Substitutions in an antibody Fv against protein adenylyltransferase

Target, protein adenylyltransferase: MEMNKNNFKFKKTEIGLIPEDWEVVKYIKVLKKLKPILEREFKVSKIGLFGSVVRNEQSQDSDIDIIVEFSEPIGLKFVELAEFLEKKLGRKVDLVSSKGISPYIKPYIEKEVIYI

Starting Fv, numbered sequentially along each chain: VH: EVQLVQSGAEVKKPGSSVKVSCKASGGTSRNYADNWVRQAPGQGLEWMGGIVPIIRLINYAQKFQGRVTITADESTSTAYMELSSLRSEDTAVYFCARASITGDLGFPIWGQGTMVTVSS VL: QSVLTQPPSASGTPGLRVTISCSGSSSNIGGNGVNWYQHLPGTAPKLLIHSNNKRASGVPDRFSGSKSGTSASLAISGLQSEDEADYYCAAVDSSTGSIVFGGGTKLTVL

A model of the two together, with the target as the first chain:
Amino acid sequence: MEMNKNNFKFKKTEIGLIPEDWEVVKYIKVLKKLKPILEREFKVSKIGLFGSVVRNEQSQDSDIDIIVEFSEPIGLKFVELAEFLEKKLGRKVDLVSSKGISPYIKPYIEKEVIYI
Amino acid sequence: EVQLVQSGAEVKKPGSSVKVSCKASGGTSRNYADNWVRQAPGQGLEWMGGIVPIIRLINYAQKFQGRVTITADESTSTAYMELSSLRSEDTAVYFCARASITGDLGFPIWGQGTMVTVSS
Amino acid sequence: QSVLTQPPSASGTPGLRVTISCSGSSSNIGGNGVNWYQHLPGTAPKLLIHSNNKRASGVPDRFSGSKSGTSASLAISGLQSEDEADYYCAAVDSSTGSIVFGGGTKLTVL
């Protein structure tokens, strides 16, 4: 870091400003580029990042936690989607469907999620 | 397949604390909730609290609020439950149990149980 | 004591059918999926039924579950001596943010 922390650059997100040097910023950029493919090939209507990466608490080996919504059921292609995202992001992905999440837990995920 | 292995049996005096560990192996998904359930002699199952580490969510049963602390160390895949100010009524088998965050929070995976005896 | 109410005991004859009831409220059984556990003393509980009526992996099809309103039922057909155990219903209670259990039913096979 060539400057003190008062001069850190920030990136605007749905949940506010985050420093541009956070690892999550590169995943946001990759996912934005992939969005047309995700919509056409995997029927993804909404995709978001949550968990340690959005809090900048991830370790070098942490999985990327991803929540998705689909425009229609995709069945076994869910596994293919997870593998596709792992290749594109260069890290293991922990993928969860928004529809399947316990209604008790889902609001807590929504409080931190960064949607693309 | 995930397996949960708990720490060994403990004998404690009234007024002290106990900390039970629950180590997970074999799992790759972080989309889980770890829960603590106890059974006192002659009694039923009683939920004490749970933790969802990926979102830092911790909930305690009202009965144990203020005496129970549930934590997780993701680097060692270990959850902990600490119960303080022990009484003889806290003599029980303590289980850790894992739910997926998907579905209705049923517990398909359980530790073997840890006997905690509180006696003078 | 228990948030969910079960009969404390039940009995059945080998080869016949037995049911175990579980009564709750709109904040637990009425609004959330019901789970059933089999518990043999000295062992960990085993999940039998989740989502009201779906069998967990490896559970024989003679076990079935149902829910109506704020009540749930576990049925065991073709009763076997190995089914002698304690049975617990459970659900999320949305009003307290807790998981609640029934008091348990000791099933005897005669």

All structures and binding outcomes here were computed, and none was checked by experiment.

According to the structural model, heavy T102W with heavy L105G greatly decreased predicted binding. In the parent, heavy Thr102 rested against target Gly100, and heavy Leu105 against target Ser102 and Ile105. The variant could not be placed reliably. Added bulk at one CDR-H3 position and a missing side chain at the other may each have spoiled the fit.

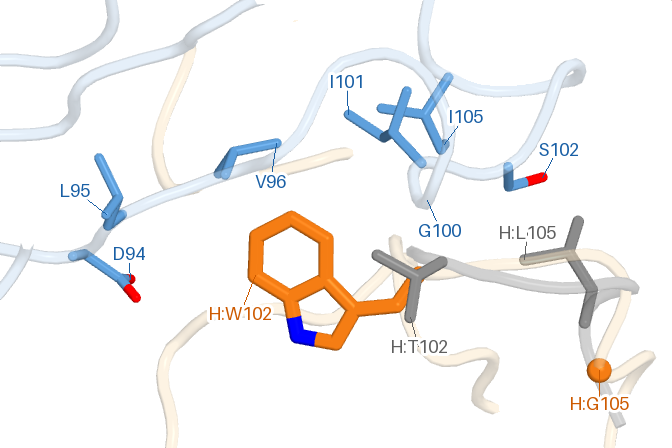
Heavy T102W and L105G near target Gly100, Ser102 and Ile105, with old side chains gray, new ones orange and target residues blue. Only one of the repeated predictions is pictured each time, with dashes for its possible hydrogen bonds; some don't hold up in repeat predictions, and the text doesn't count them.

Compared with the parent, the binder carrying heavy S29L showed a loss of predicted affinity. Heavy Ser29, in CDR-H1, had hydrogen-bonded to target Asp94, whereas leucine, lacking a hydroxyl, found no lasting partner. The backbone hydrogen bond between heavy Arg30 and that aspartate also disappeared. New packing of heavy Asn31 against target Val96 apparently did not compensate.

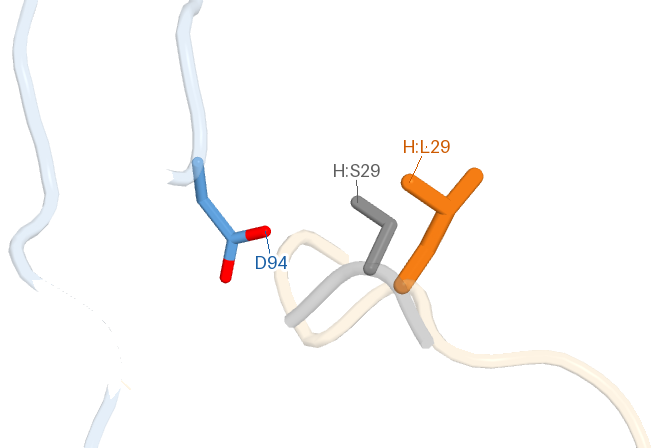
Heavy S29L beside target Asp94.

In simulations of the complex, the variant with heavy R30K and I101Y was predicted to bind far less favorably than the parent. Heavy Arg30 had formed a salt bridge with target Asp65, while heavy Ile101 paired backbones with target Ser102 and touched target Ile105. No trustworthy arrangement emerged. Lysine's shorter reach or tyrosine's bulk could have been responsible.

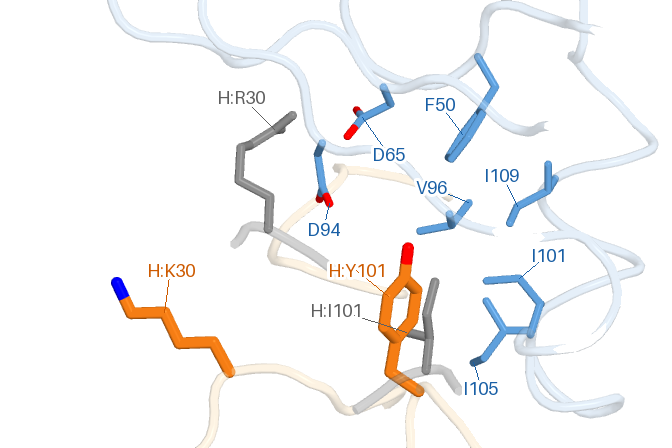
Heavy R30K and I101Y with target Asp65, Asp94, Val96 and Ile105.

Swapped into the parent, heavy R30G and I101T severely impaired modelled binding, again leaving the bound geometry uncertain. Glycine removed the charge that had faced target Asp65, and threonine put a polar group where isoleucine had met target Ile105. Either could have been costly.

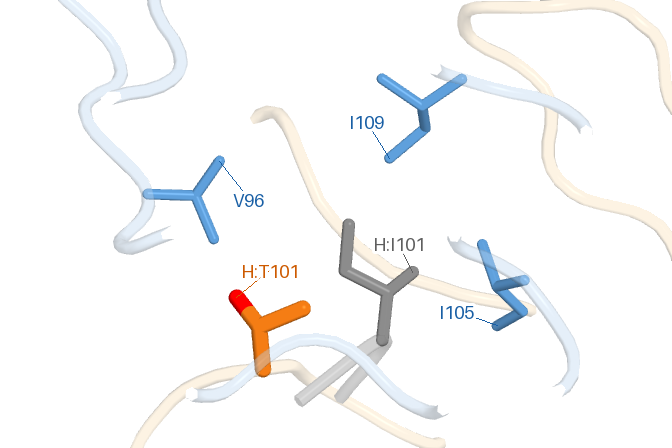
Heavy I101T, overlaid on the parent's pose, with target Val96, Ile105 and Ile109.

Introducing heavy I55D and L57R brought a steep decline in predicted binding. In the parent's CDR-H2, Ile55 lay against target Phe50, Tyr108 and Ile109, and heavy Leu57 also covered that tyrosine. The variant had no dependable placement, but charged side chains probably suited this hydrophobic patch poorly.

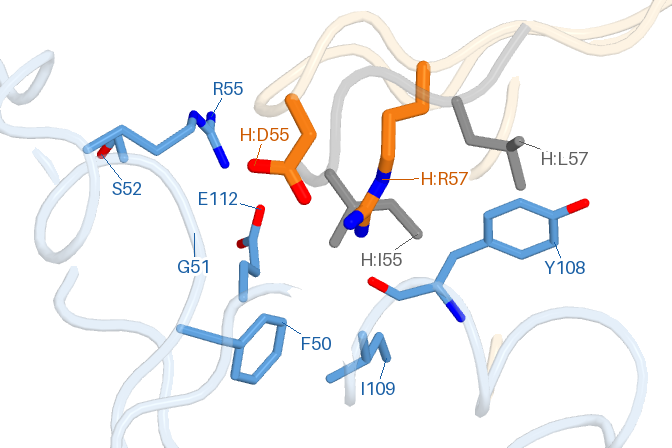
Heavy I55D and L57R, overlaid on the parent's pose, with target Phe50, Tyr108 and Ile109.

The outcome of heavy T102K was a strongly destabilized complex in the model. Lysine lay against target Gly100 just as threonine had, so the contacts did not explain the loss. A long, positively charged side chain may have been hard to accommodate there.

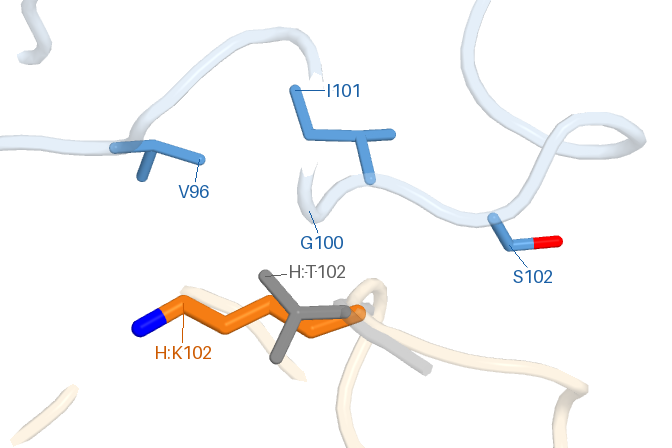
Heavy T102K with target Val96, Gly100, Ile101 and Ser102.

The structural model indicated that heavy N59L left predicted binding essentially unaffected. This CDR-H2 position exchanged a hydrogen bond to target Tyr104 for nonpolar contact with the same residue, and heavy Leu105 also reached the tyrosine. The packing may have roughly repaid the lost bond. The substitution was not kept.

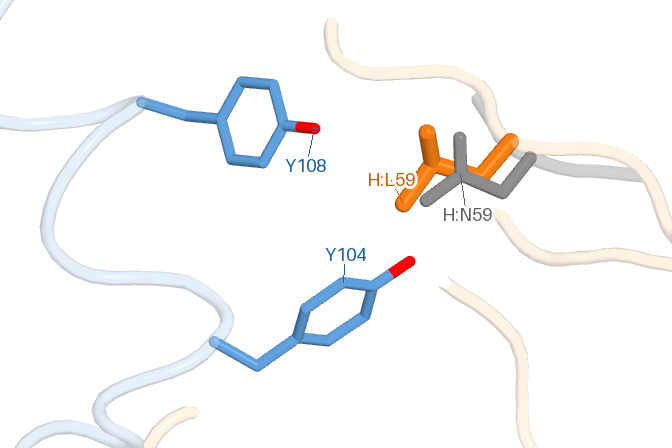
Heavy N59L beside target Tyr104 and Tyr108.

Relative to the parent, the binder carrying heavy G103Q and L105I showed a large loss of computed affinity. Heavy Gly103 had shared a main-chain hydrogen bond with target Gly100, near where heavy Leu105 met target Ser102 and Ile105. The new contacts could not be established. Glutamine may have disfavored a loop shape open to glycine, or isoleucine's branching may have disturbed the packing.

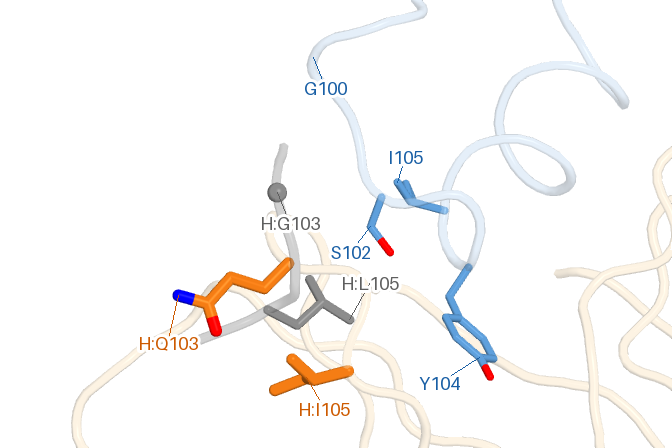
Heavy G103Q and L105I with target Gly100, Ser102, Tyr104 and Ile105.

In simulations, the variant with heavy N59K and light K54N was predicted to bind more favorably, and it became the new parent. Where asparagine had hydrogen-bonded to target Tyr104, heavy Lys59 lay against that residue and hydrogen-bonded to target Tyr108. Lysine's hydrocarbon stem and polar tip appeared to suit this double role. Light position 54, in CDR-L2, had no persistent contact before or after, so the heavy substitution seemed the likelier contributor, although neither was tested alone.

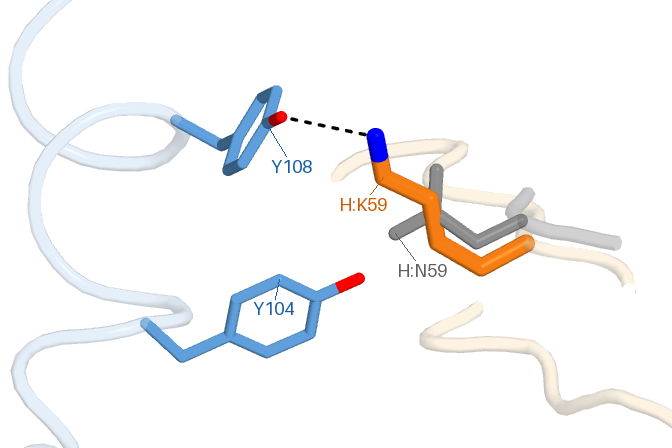
Heavy N59K beside target Tyr104 and Tyr108.

Placed in this parent, heavy L105I sharply impaired predicted binding. Isoleucine failed to keep leucine's contacts with target Ser102 and Ile105, and heavy Ser29 and Asn31 lost their hydrogen bonds to target Asp94. Because the two side chains are isomers, shape was the likely cause, with branching next to the backbone perhaps shifting the wider fit. This substitution might therefore have sufficed for the earlier loss alongside heavy G103Q.

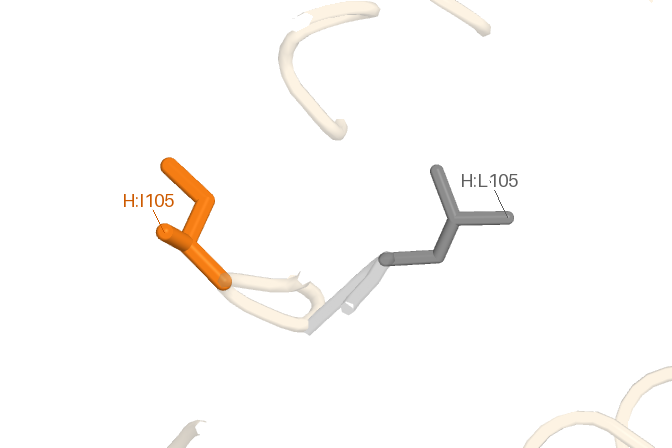
Heavy L105I, with the parent overlaid on the variant's pose and no target residue near enough to draw.

Introducing heavy R56G and light G97S gave a large decline in modelled binding. Heavy Arg56 had formed a salt bridge with target Glu57 and leaned against target Arg55 despite their like charges. Light Gly97, in CDR-L3, had made a backbone hydrogen bond to target Tyr104. Neither replacement held a stable contact, and heavy Asn31 lost its bond to target Asp94. Either substitution could have driven the decline.

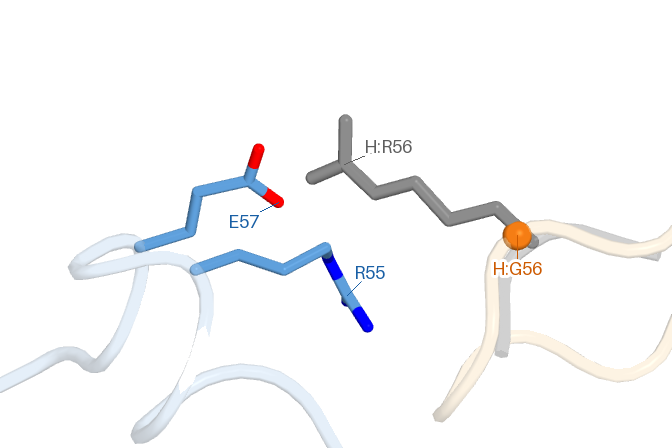
Heavy R56G beside target Arg55 and Glu57.

The computed outcome of heavy A33F with heavy I54V was a more stable complex, and both were carried forward. Heavy Ala33, in CDR-H1, had not engaged the target, but phenylalanine reached target Tyr104 and Ile105. Heavy Val54 preserved isoleucine's packing against target Phe50 and its backbone hydrogen bond to target Arg55, and added contact with target Asp65. The aromatic ring plausibly filled unused space, though both positions gained contacts and the credit could not be divided.

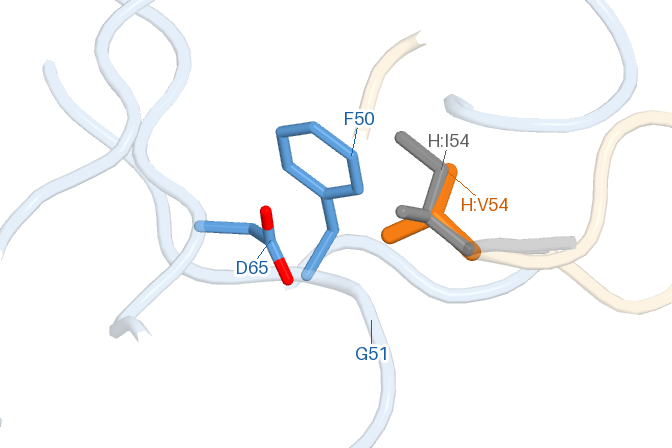
Heavy I54V with target Phe50, Gly51 and Asp65.

According to the model, heavy L105T decreased predicted binding. In the current parent, leucine spanned target Ser102, Tyr104 and Ile105, while threonine retained only the tyrosine. Light Ile99 gained contact with target Tyr104, but the shorter, more polar threonine probably left too much of the patch uncovered.

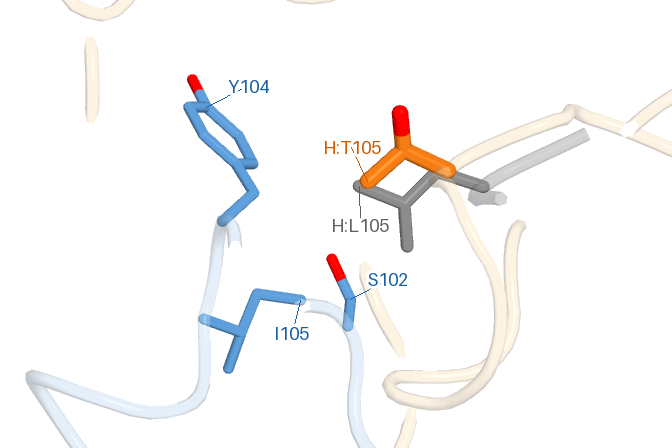
Heavy L105T with target Ser102, Tyr104 and Ile105.

Against the parent, the binder carrying heavy I101V and light S98R lost predicted affinity. Valine kept the main-chain bond to target Ser102 and the packing against target Ile105, and light position 98 only grazed target Tyr104 with either side chain. Heavy Asn31 even gained contact with target Phe50 and a hydrogen bond to target Asp65. The contacts thus offered no clear reason for the loss.

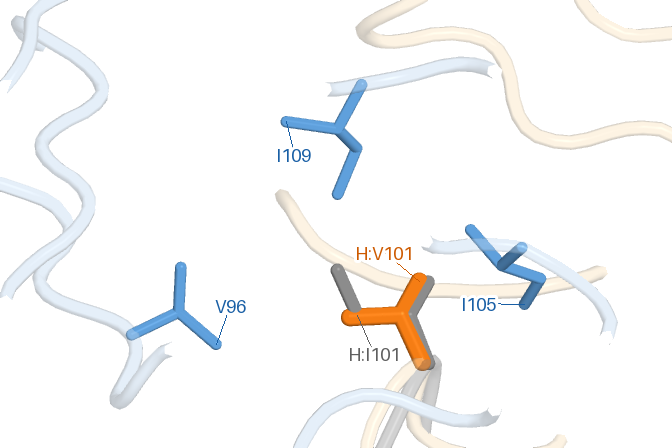
Heavy I101V with target Val96, Ile105 and Ile109.

In simulations, the heavy T102L variant was predicted to bind about as favorably as the parent, and it was not retained. Leucine kept threonine's contact with target Gly100 and also touched target Ile101, without evident benefit. Tolerance of this larger, neutral residue suggested that lysine's earlier penalty came from its charge or extra length.

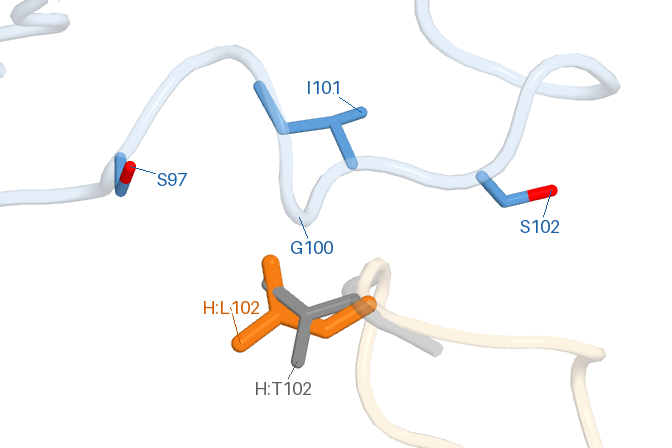
Heavy T102L with target Ser97, Gly100, Ile101 and Ser102.

Swapped into the parent, heavy N31Q boosted predicted binding and was kept. Asparagine had hydrogen-bonded to target Asp94. Glutamine bonded to target Asp65 and to the backbone of target Asp94, while lying against target Asp94 and Val96. Its extra methylene apparently let the amide reach better-placed partners and added packing surface.

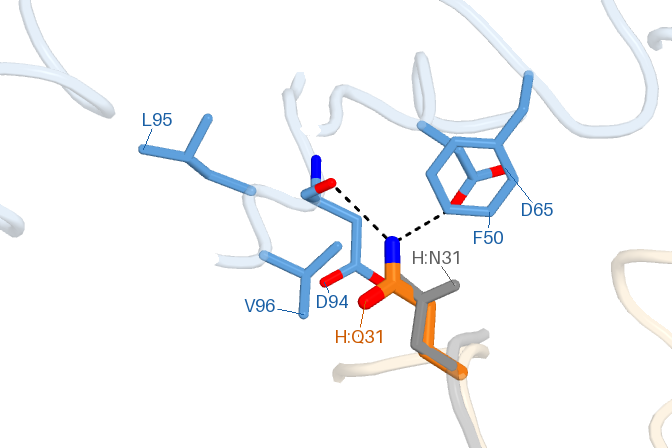
Heavy N31Q with target Phe50, Asp65, Asp94 and Val96.

The best design carried heavy N31Q, A33F, I54V and N59K with light K54N. It was predicted to bind far better than the starting Fv, with a confidently modelled interface.

Final Fv: VH: EVQLVQSGAEVKKPGSSVKVSCKASGGTSRQYFDNWVRQAPGQGLEWMGGIVPVIRLIKYAQKFQGRVTITADESTSTAYMELSSLRSEDTAVYFCARASITGDLGFPIWGQGTMVTVSS VL: QSVLTQPPSASGTPGLRVTISCSGSSSNIGGNGVNWYQHLPGTAPKLLIHSNNNRASGVPDRFSGSKSGTSASLAISGLQSEDEADYYCAAVDSSTGSIVFGGGTKLTVL

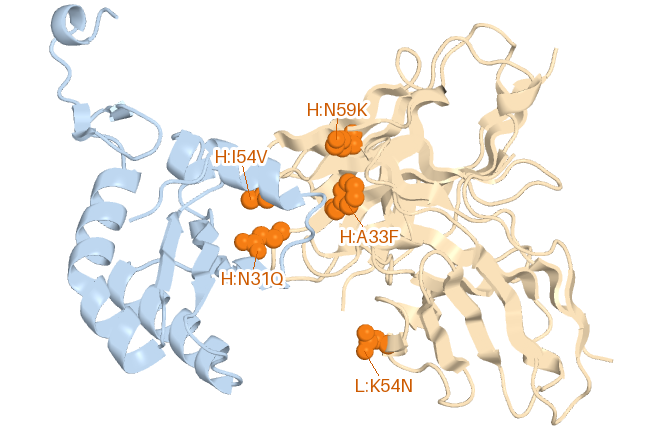
The final complex, with the target pale blue, the binder pale orange and side chains that differ from the start as orange spheres.

Overall, the predictions favored well-fitted nonpolar cover of target Phe50, Tyr104, Ile105, Tyr108 and Ile109. Heavy Phe33, Val52, Val54, Ile55, Leu57, Ile101 and Leu105 supplied it with light Val92, while heavy Lys59 combined packing with a hydrogen bond. At target Asp65 and Asp94 they favored hydrogen-bonding partners, namely a small hydroxyl at heavy 29 and the longer amide at heavy 31. Heavy Arg30 kept its backbone bond there, although its initial salt bridge was absent from the final model. The favored design also preserved the salt bridge from heavy Arg56 to target Glu57 and the backbone bonds of heavy Val54, Ile101 and Gly103 and light Gly97.

The clearest things to avoid, on these predictions, were leucine at heavy 29, isoleucine or threonine in place of heavy Leu105, and lysine at heavy 102, where neutral threonine and leucine served about equally. Paired substitutions argued less directly against charges at heavy 55 and 57, and against replacing heavy Arg30, Arg56 or Ile101 or light Gly97.